Client: The target is PqqD, the pyrroloquinoline quinone biosynthesis peptide chaperone from Polyangiaceae: MIDGASVLRLGARVRLRHDPARGAFVLLAPERVLLLDSIAATILQSCDGQTSVDTMTNKLAETFAGERERIRADVMTLLQDLADKGLVVT

The starting antibody Fv, numbered sequentially along each chain, is: VH: EVKLEESGAELVRPGASVTLSCAASGYTFAFFSMHWVKQPPVGGLEWIGTLAPSNGYTAYNQNFKGRATLTADKSSSTAYMELRSLTSEDSAVYYCTRGTYSLLLNSPSSPLPYWGQGTSVTVSS VL: DIQMTQSPSSLSASLGGKVTITCQSSQDTYGNVGWYQHKPGKGPRLLIHYASKLQPDIPSRFSGSGSGRDYSFSISNLEPEDTATYYCLQYDVYPLTFGAGTKLELK

Predicted starting complex, target first:
């Protein structure tokens, strides 16, 4: 469903905020607040309706010394899980 | 192709400690939390805790707090669980299992899709 | 901690039939419920995530539904390989908690 060319954005009632008290990003959804680690925050900050999965992958590959195609598959795993929950959309 | 290879069976004395390992492959180790789950000989599954390798964040089941320590070595993609002060009630099969992303601090929203084969720990006097 | 009350504790059913297992959580889990198959000597196998989403490579005869506090899991067209213990798991809040399990036997 999601592939490398896919461009995603947050769901209509979903917002990404920096929480200064925690020093971390949070994802605000209608019934809950999700605290993010830095990797998830980086991926979700890229869900801006203009950035492809391939572009996100390139950015993460600069930080992690793993295989680019492995990183791409792992990013898609996260995004597909969030899409199944309605937290991100294509 | 995600594989979690757990260390071999352990026979230990009461009061001792044991360290179990879980060697991960087939994915980017830092991206995903590693969880540990206990299966006693009778009864169901009990979650022990989680570790996020990216930053070392851990959360523990209260039943294991102070006796379990979760660590990871990113260079070898291996997660570890140390259990201390063992009693016969710790005899069980212990699984490592990989989540999707763990959310910091308050709220998992990750099922556990990948499991190791389990490590049998027997505590006998 | 969220309690997951799973019922029944055991089932006996015929090949080709259908069974339904339920879990009730002590508070809303917002659909963060998974269903697992567990056979002796193997790690648990995730069948359903987010209450109703079928995992890849899992046959469509497995299904899940529910929301809020009430979740159901069904197996249709039962096959001999379905003999196992089945668990629900809530992954909404720490600690993660499993239901007590349902042993399914085929006649």
């Amino acid at each position: 469903m999601i592939d490398g060319a896919s461009v995603l954005r947050l769901g209509a009632r979903v917002r990404l905020r920096h929480d200064p008290a925690r020093g971390a990003f949070v994802l605000l959804a209608p019934e809950r607040v999700l605290l993010l680690d830095s990797i998830a925050a980086t991926i979700l900050q890229s869900c801006d309706g203009q950035t492809s999965v391939d572009t996100m992958t390139n950015k993460l590959a600069e930080t992690f010394a793993g295989e680019r195609e492995r990183i791409r598959a792992d990013v898609m795993t996260l995004l597909q899980d969030l899409a199944d929950k309605g937290l991100v959309v294509t | 192709e995600v594989k979690l290879e757990e260390s071999g069976a352990e026979l230990v004395r009461p009061g001792a400690s044991v360290t179990l390992s879980c060697a991960a492959s087939g994915y980017t180790f830092a991206f995903f939390s590693m969880h540990w789950v206990k299966q006693p000989p009778v009864g169901g599954l009990e979650w022990i805790g989680t570790l996020a390798p990216s930053n070392g964040y851990t959360a523990y089941n209260q039943n294991f707090k102070g006796r379990a320590t979760l660590t990871a070595d990113k260079s070898s993609s291996t997660a570890y669980m140390e259990l201390r002060s063992l009693t016969s009630e710790d005899s069980a099969v212990y699984y490592c299992t990989r989540g999707t992303y763990s959310l910091l601090l308050n709220s998992p929203s990750s099922p556990l899709p990948y499991w190791g084969q389990g490590t049998s720990v027997t505590v006998s006097s | 901690d969220i309690q997951m009350t799973q019922s029944p504790s055991s089932l006996s059913a015929s090949l080709g039939g259908k069974v339904t297992i339920t879990c009730q959580s002590s508070q809303d889990t917002y659909g963060n419920v998974g269903w697992y198959q567990h056979k002796p000597g193997k790690g648990p196998r995730l069948l359903i995530h987010y209450a109703s989403k079928l995992q890849p490579d899992i046959p469509s005869r497995f299904s899940g539904s529910g929301s809020g506090r009430d979740y159901s899991f069904s197996i249709s067209n039962l096959e001999p390989e379905d003999t196992a213990t089945y668990y629900c798991l809530q992954y909404d809040v720490y600690p993660l908690t499993f239901g007590a399990g349902t042993k399914l036997e085929l006649k």

Consultant: All structures and outcomes here come from prediction, and no affinity is measured.

Client: With heavy-chain Ala30→Ile/Ser54→Gln/Leu104→Phe, does the binder become less sticky?

Consultant: No, it is predicted to be about equally sticky, so the starting design remains the parent. In CDR-H3, Phe104 reaches the target's Leu27 and Leu87 but gives up leucine's backbone hydrogen bond to target Leu35. Ile30 keeps alanine's contact with target Phe64, and Gln54 settles against target Ile39. Gains and losses may cancel.

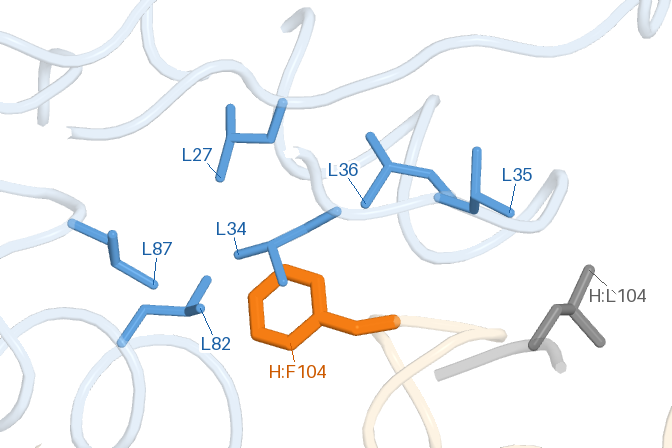
Heavy-chain Leu104→Phe near target Leu27, Leu35 and Leu87, with the old side chain gray, the new one orange and target residues blue. Here and below, any dashes link polar atoms that lie close in one sampled model; the description keeps to bonds found in a majority of the models.

Client: How does heavy-chain Ala30→Ile/Tyr101→Ser/Leu104→Phe/Asn106→Ile affect the bound state?

Consultant: It is predicted to be stabilised, and this becomes the parent. Ile30 adds target Ile39, Phe104 meets target Leu82 and Leu87, and Ile106 rests on target Leu35. Ser101 gives up tyrosine's packing on target Ala40 and Leu78, while heavy-chain Thr100 gains a hydrogen bond to target Asp81. Since Ile30 and Phe104 brought no gain before, the changes at 101 and 106 probably contribute.

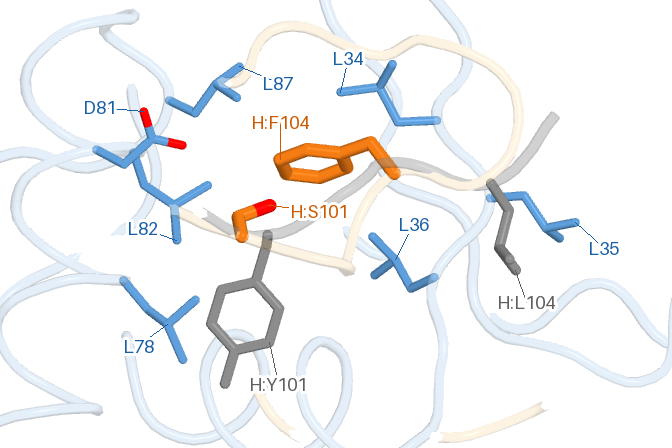
Heavy-chain Leu104→Phe/Tyr101→Ser near target Leu34, Leu78, Leu82 and Leu87.

Client: Is binding better with heavy-chain Thr100→His/Ile106→Asp/Ser107→Ile and light-chain Asp92→Leu?

Consultant: No, predicted binding is worse. His100 loses the hydrogen bond to target Asp81, Asp106 offers a charge to the greasy target Leu35, and Leu92 forfeits the salt bridge to target Arg32. Light-chain contacts with target Asp84 also go. Ile107's new packing on target Leu34 evidently cannot compensate.

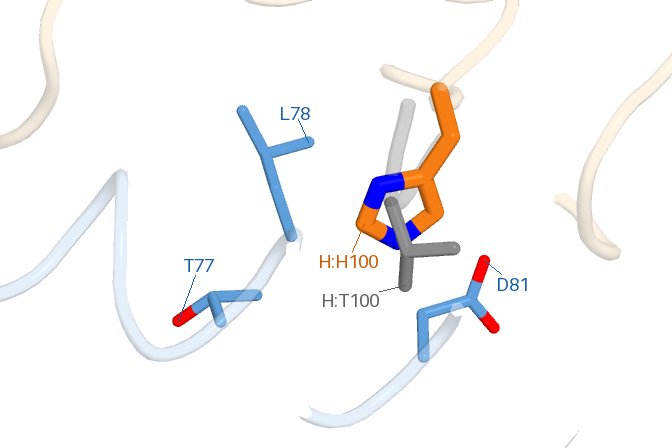
Heavy-chain Thr100→His beside target Thr77, Leu78 and Asp81.

Client: Does heavy-chain Thr28→Phe with light-chain Asp92→Gly hurt or help?

Consultant: It hurts, by prediction. In CDR-H1, Phe28 lies against target Arg70 and Ile71 but lacks threonine's hydroxyl for bonding to target Asp74. Gly92 removes CDR-L3's salt bridge to target Arg32. Either polar loss could be responsible.

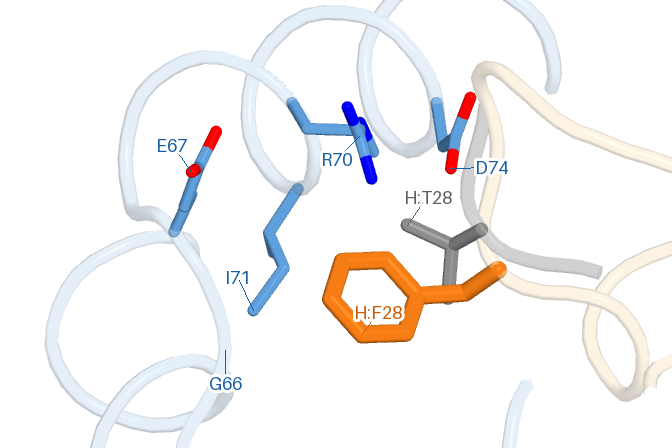
Heavy-chain Thr28→Phe near target Arg70, Ile71 and Asp74.

Client: Is heavy-chain Tyr27→Lys/Ile30→Tyr/Phe31→Val/Ser107→Trp an upgrade or a downgrade?

Consultant: A predicted downgrade, with a shifted pose. Phe31 nestled among the target's Ile39, Phe64, Ile71 and Leu78, a patch valine seems too small to fill. Tyr30 and Lys27 make no lasting contact, Trp107 only grazes the target, and heavy-chain Thr28 lets go of target Asp74.

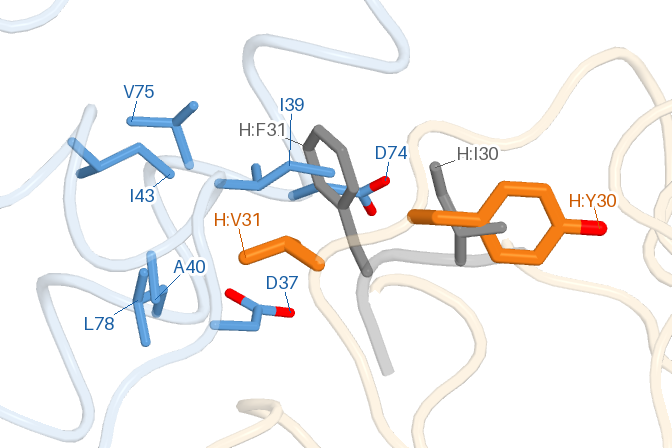
Heavy-chain Phe31→Val/Ile30→Tyr near target Asp37, Ile39, Asp74 and Leu78.

Client: Does heavy-chain Ser107→Gly/Pro108→Gly make the binder less sticky?

Consultant: No, it is predicted to become stickier, and this is the new parent. Ser107 only brushed the target, whereas Gly107's backbone hydrogen-bonds to target Arg32. Position 108 stays clear of the target, and heavy-chain Thr100 gains contact with target Thr77. The glycines may free CDR-H3 to settle more comfortably.

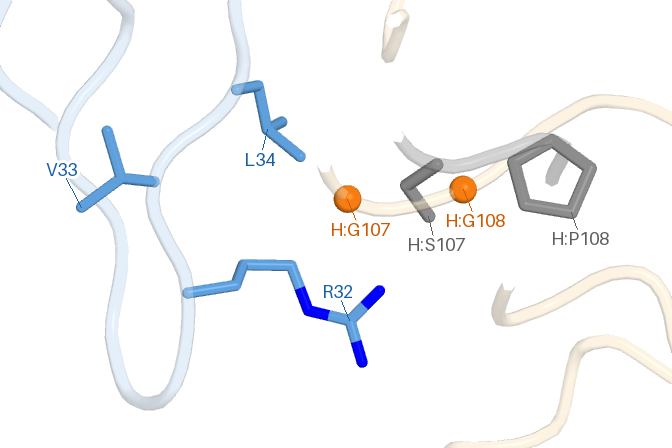
Heavy-chain Ser107→Gly/Pro108→Gly beside target Arg32, Val33 and Leu34.

Client: What does heavy-chain Gly26→Ala/Thr100→Pro do to the bound state?

Consultant: It is strongly destabilised in the prediction. Position 26 skims target Arg70 either way, but Pro100 loses threonine's hold on target Thr77 and Asp81. Heavy-chain Gly107's bond to target Arg32 and light-chain Lys53's salt bridge to target Asp84 also disappear, suggesting that proline distorts the loop.

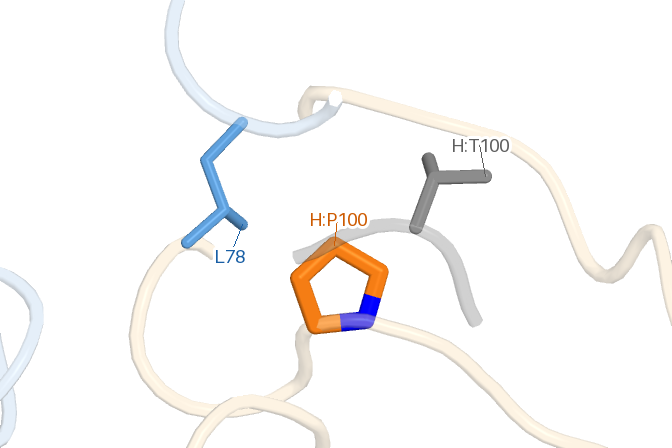
Heavy-chain Thr100→Pro with target Leu78.

Client: Does the binder bind better with heavy-chain Ala52→Val/Thr100→Arg?

Consultant: No, it is expected to bind worse. Val52 merely brushes target Asp37. Arg100 trades the hydrogen bond to target Asp81 for a salt bridge to target Asp84, while light-chain Lys53 loses its own bridge there. The new charge may simply displace an existing partner.

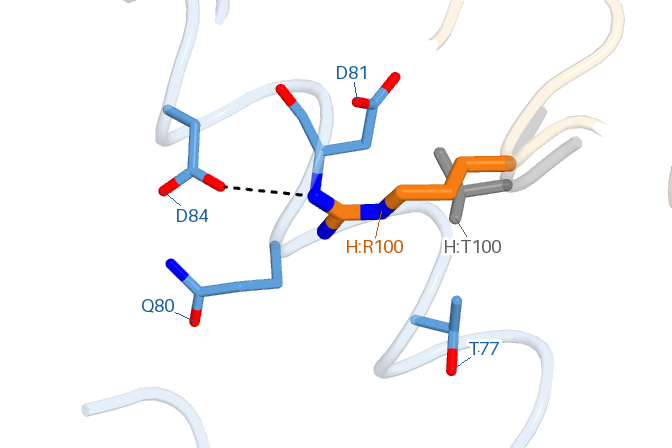
Heavy-chain Thr100→Arg near target Thr77, Asp81 and Asp84.

Client: Say whether heavy-chain Asn55→Glu with light-chain Tyr30→Leu/Asn32→Asp hurts or helps.

Consultant: It helps predicted binding, and this becomes the parent. Asn55 in CDR-H2 hardly reached the target, but Glu55 hydrogen-bonds to the backbone and side chain of target Ser38, despite the like charge of target Asp37 nearby. In CDR-L1, Asp32 forms a salt bridge with target Arg32, and Leu30 packs against that arginine too. Either site could supply the gain.

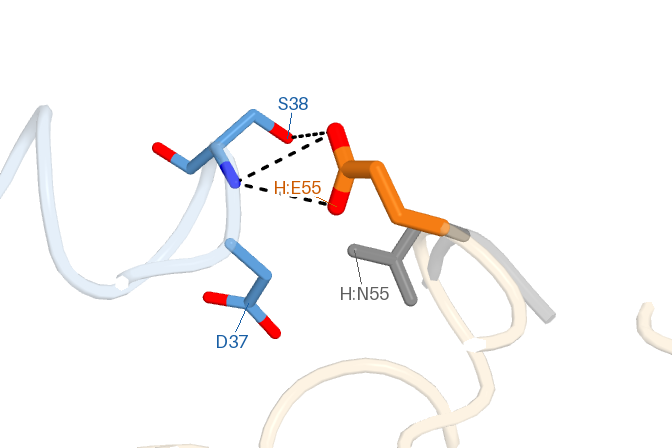
Heavy-chain Asn55→Glu beside target Asp37 and Ser38.

Client: Is heavy-chain Tyr57→Phe with light-chain Tyr50→Phe an upgrade or a downgrade?

Consultant: A computed downgrade. Phe57 keeps tyrosine's contacts with target Leu35 and Asp37. In CDR-L2, however, Phe50 loses the hydrogen bonds to target Asp81 and Lys85, making that missing hydroxyl the likelier cause.

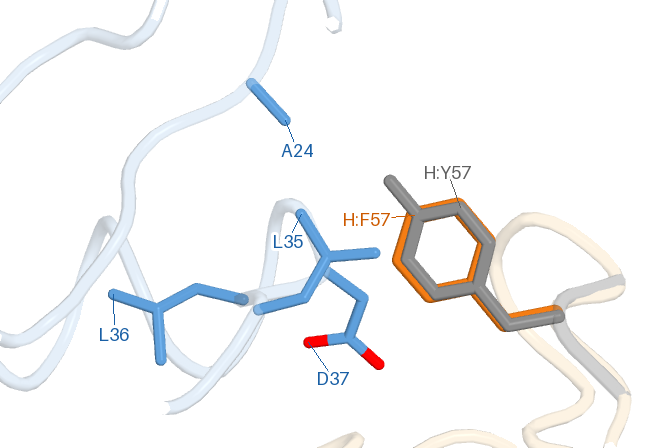
Heavy-chain Tyr57→Phe near target Leu35 and Asp37.

Client: Is the heavy-chain Ser54→Arg/Glu55→Gln/Ser109→Ala variant less sticky?

Consultant: Yes, less sticky in the model. Arg54 still bonds to target Ser38, and Ala109 keeps the backbone bond to target Lys85. Gln55 removes the repulsion with target Asp37 but loses glutamate's bonds to target Ser38, which seem to matter more. Heavy-chain Tyr57 also disengages.

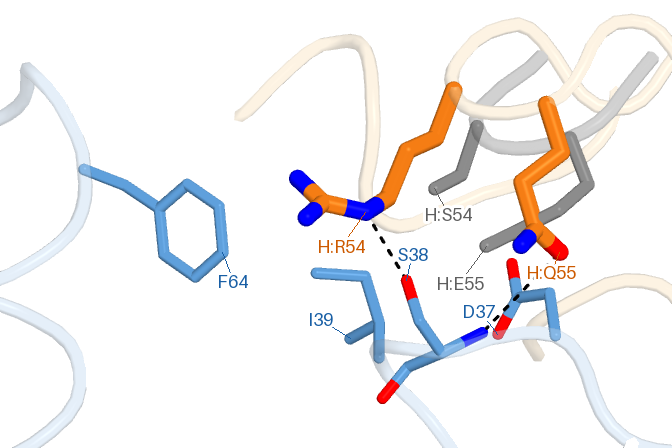
Heavy-chain Ser54→Arg/Glu55→Gln near target Asp37, Ser38 and Ile39.

Client: How does the bound state respond to heavy-chain Glu55→Asn with light-chain Thr29→Val/Leu30→Tyr?

Consultant: It is predicted to be destabilised. The shorter, neutral Asn55 loses target Ser38, and Tyr30 keeps target Glu31 but loses target Arg32. Position 29 stays out of contact. This undoes two of the parent's mutations, so light-chain Asp32 appears insufficient alone.

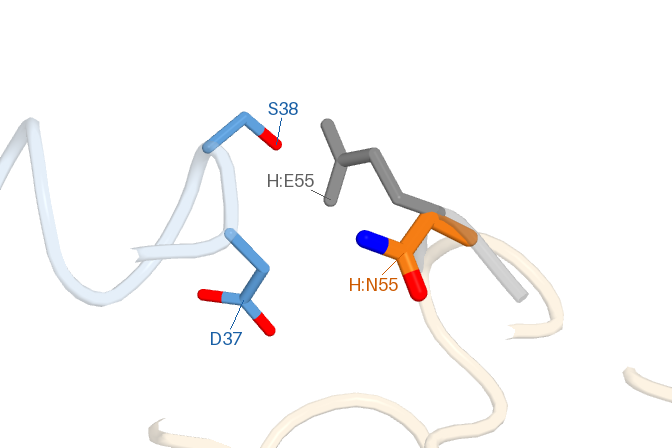
Heavy-chain Glu55→Asn beside target Asp37 and Ser38.

Client: Is binding better with heavy-chain Ala52→Leu/Ser54→Asn/Thr100→Leu/Leu105→Ile?

Consultant: No, predicted binding is about the same, and the parent stays. Leu52 makes no contact, Asn54 keeps the bond to target Ser38 and adds target Ile39, and Ile105 moves from target Leu34 to Leu35. Leu100 touches target Asp81 without hydrogen-bonding, so threonine's bond is apparently dispensable in this combination.

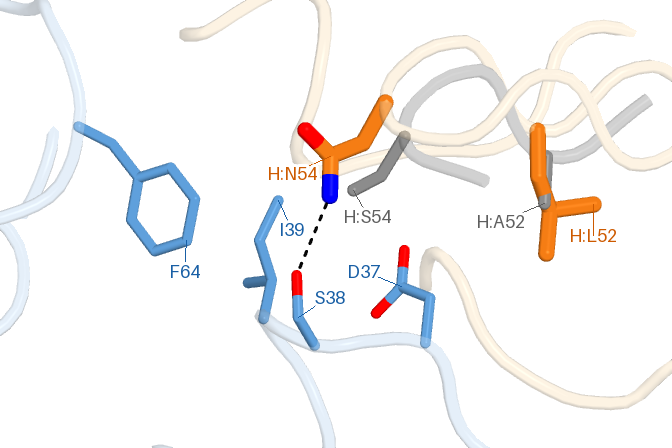
Heavy-chain Ser54→Asn/Ala52→Leu near target Asp37, Ser38 and Ile39.

Client: Does light-chain Tyr50→His/Asp92→Asn hurt or help?

Consultant: Neither, by prediction. His50 replaces tyrosine's bonds to target Asp81 and Lys85 with one to the backbone of target Asp84, which phenylalanine could not offer. Asp92 now only skirts target Arg32, so its charge may be expendable once light-chain Asp32 supplies the salt bridge.

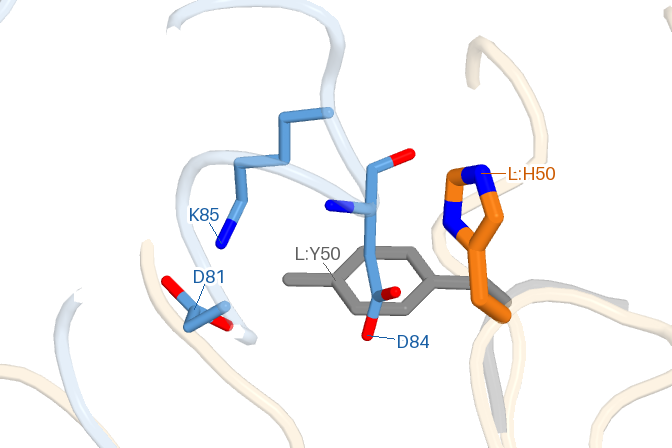
Light-chain Tyr50→His near target Asp81, Asp84 and Lys85.

Client: Is heavy-chain Tyr57→Glu/Leu105→Pro an upgrade or a downgrade?

Consultant: A predicted downgrade. Pro105 still touches target Leu34, but Glu57 abandons the ring's packing on target Leu35 and Asp37, and heavy-chain Ser54 loses its bond to target Ser38. Another acid near that aspartate may loosen CDR-H2, though proline could also strain CDR-H3.

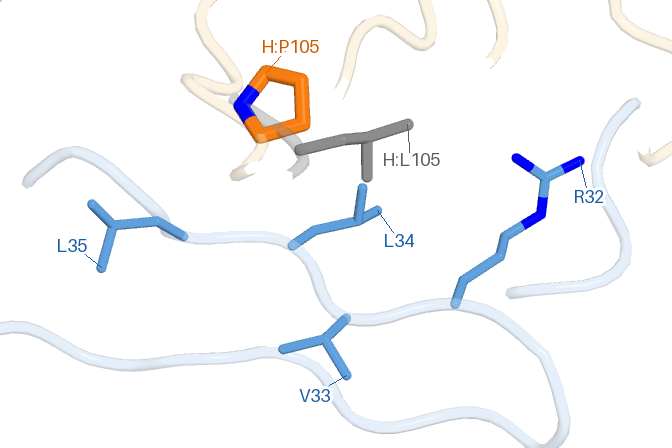
Heavy-chain Leu105→Pro beside target Leu34 and Leu35.

Client: Does heavy-chain Ser54→Asn/Phe104→Tyr/Leu105→Glu leave the binder less sticky?

Consultant: No, it is modelled as about equally sticky. Asn54 preserves the bond to target Ser38, and Tyr104 keeps phenylalanine's packing and backbone bond with target Leu35. Glu105 leaves target Leu34, but heavy-chain Leu103 picks up that contact, perhaps covering the loss.

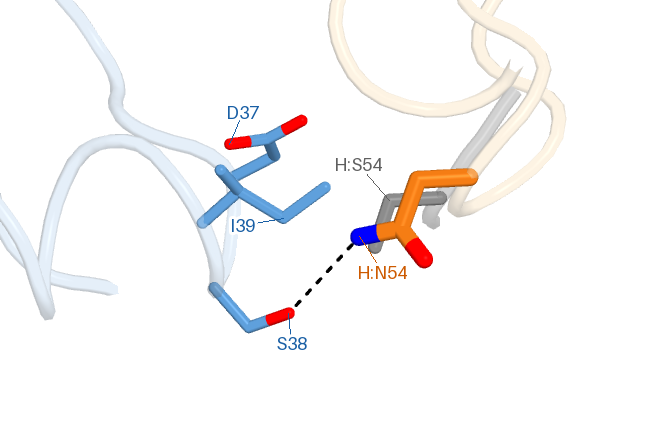
Heavy-chain Ser54→Asn near target Asp37, Ser38 and Ile39.

Client: What is the impact of heavy-chain Thr28→Tyr with light-chain Lys53→Tyr on the bound state?

Consultant: The prediction has it destabilised. Tyr28 reaches target Arg70, Ile71 and the backbone of Glu67, but sacrifices the side-chain bond to target Asp74. Tyr53 touches target Asp84 without lysine's salt bridge. Ring contacts seem a poor exchange for partnering these acids.

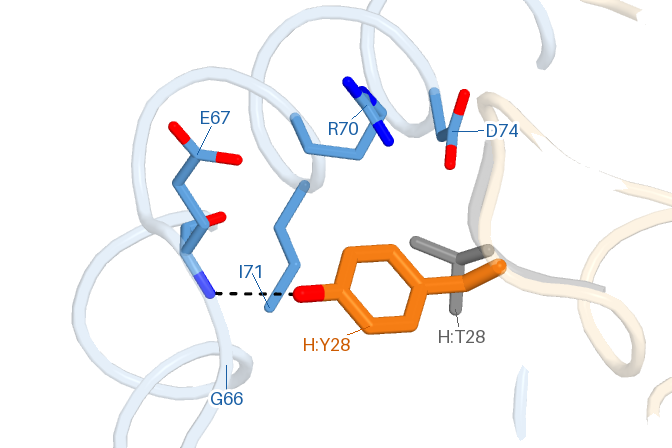
Heavy-chain Thr28→Tyr near target Glu67, Arg70, Ile71 and Asp74.

Client: Is binding better with heavy-chain Thr100→Ile/Ser101→Tyr/Phe104→Pro and light-chain Leu30→Arg?

Consultant: No, predicted binding is far worse. Tyr101 takes over hydrogen-bonding to target Asp81 from position 100 and adds target Lys85. But Pro104, lacking an amide hydrogen, loses the backbone bond and packing with target Leu35, while Arg30 brings a positive charge close to target Arg32. These likely outweigh the gains.

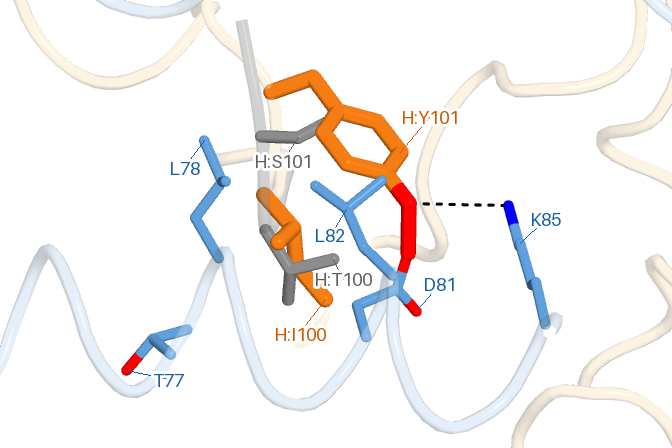
Heavy-chain Ser101→Tyr/Thr100→Ile near target Leu78, Asp81, Leu82 and Lys85.

Client: Which design is best overall?

Consultant: The one carrying heavy-chain Ala30→Ile/Asn55→Glu/Tyr101→Ser/Leu104→Phe/Asn106→Ile/Ser107→Gly/Pro108→Gly and light-chain Tyr30→Leu/Asn32→Asp. It is predicted to bind far better than the start, with a confidently modelled interface. Its sequence is: VH: EVKLEESGAELVRPGASVTLSCAASGYTFIFFSMHWVKQPPVGGLEWIGTLAPSEGYTAYNQNFKGRATLTADKSSSTAYMELRSLTSEDSAVYYCTRGTSSLFLIGGSSPLPYWGQGTSVTVSS VL: DIQMTQSPSSLSASLGGKVTITCQSSQDTLGDVGWYQHKPGKGPRLLIHYASKLQPDIPSRFSGSGSGRDYSFSISNLEPEDTATYYCLQYDVYPLTFGAGTKLELK

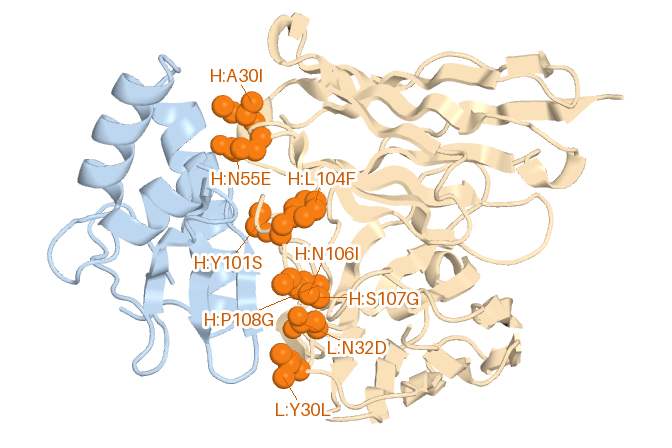
The final complex, with the target pale blue, the binder pale orange and side chains that differ from the start as orange spheres.

Client: What does this target want from a binder?

Consultant: The predictions favor hydrophobic cover on two patches. Heavy-chain Ile30 and Phe31 cover target Ile39, Phe64 and Ile71. Heavy-chain Leu103 and an aromatic residue at 104 lie along target Leu35 and Leu36, with glycines at 107 and 108 possibly easing the fit.

Around these, they favor well-placed polar partners. On the heavy chain, Thr28 serves target Asp74, Glu55 serves target Ser38, and Thr100 serves target Asp81, although leucine is tolerated there in one combination. On the light chain, Asp32 pairs with target Arg32, Lys53 pairs with target Asp84, and position 50 suits a hydrogen-bonding ring. Heavy-chain positions 54 and 105 are more forgiving.

Most mutations come in groups, so individual blame is uncertain. Still, the predictions disfavor new prolines in CDR-H3, shrinking heavy-chain Phe31, neutralising heavy-chain Glu55, placing positive charge beside target Arg32, and trading polar partners of the target's aspartates for bulky rings.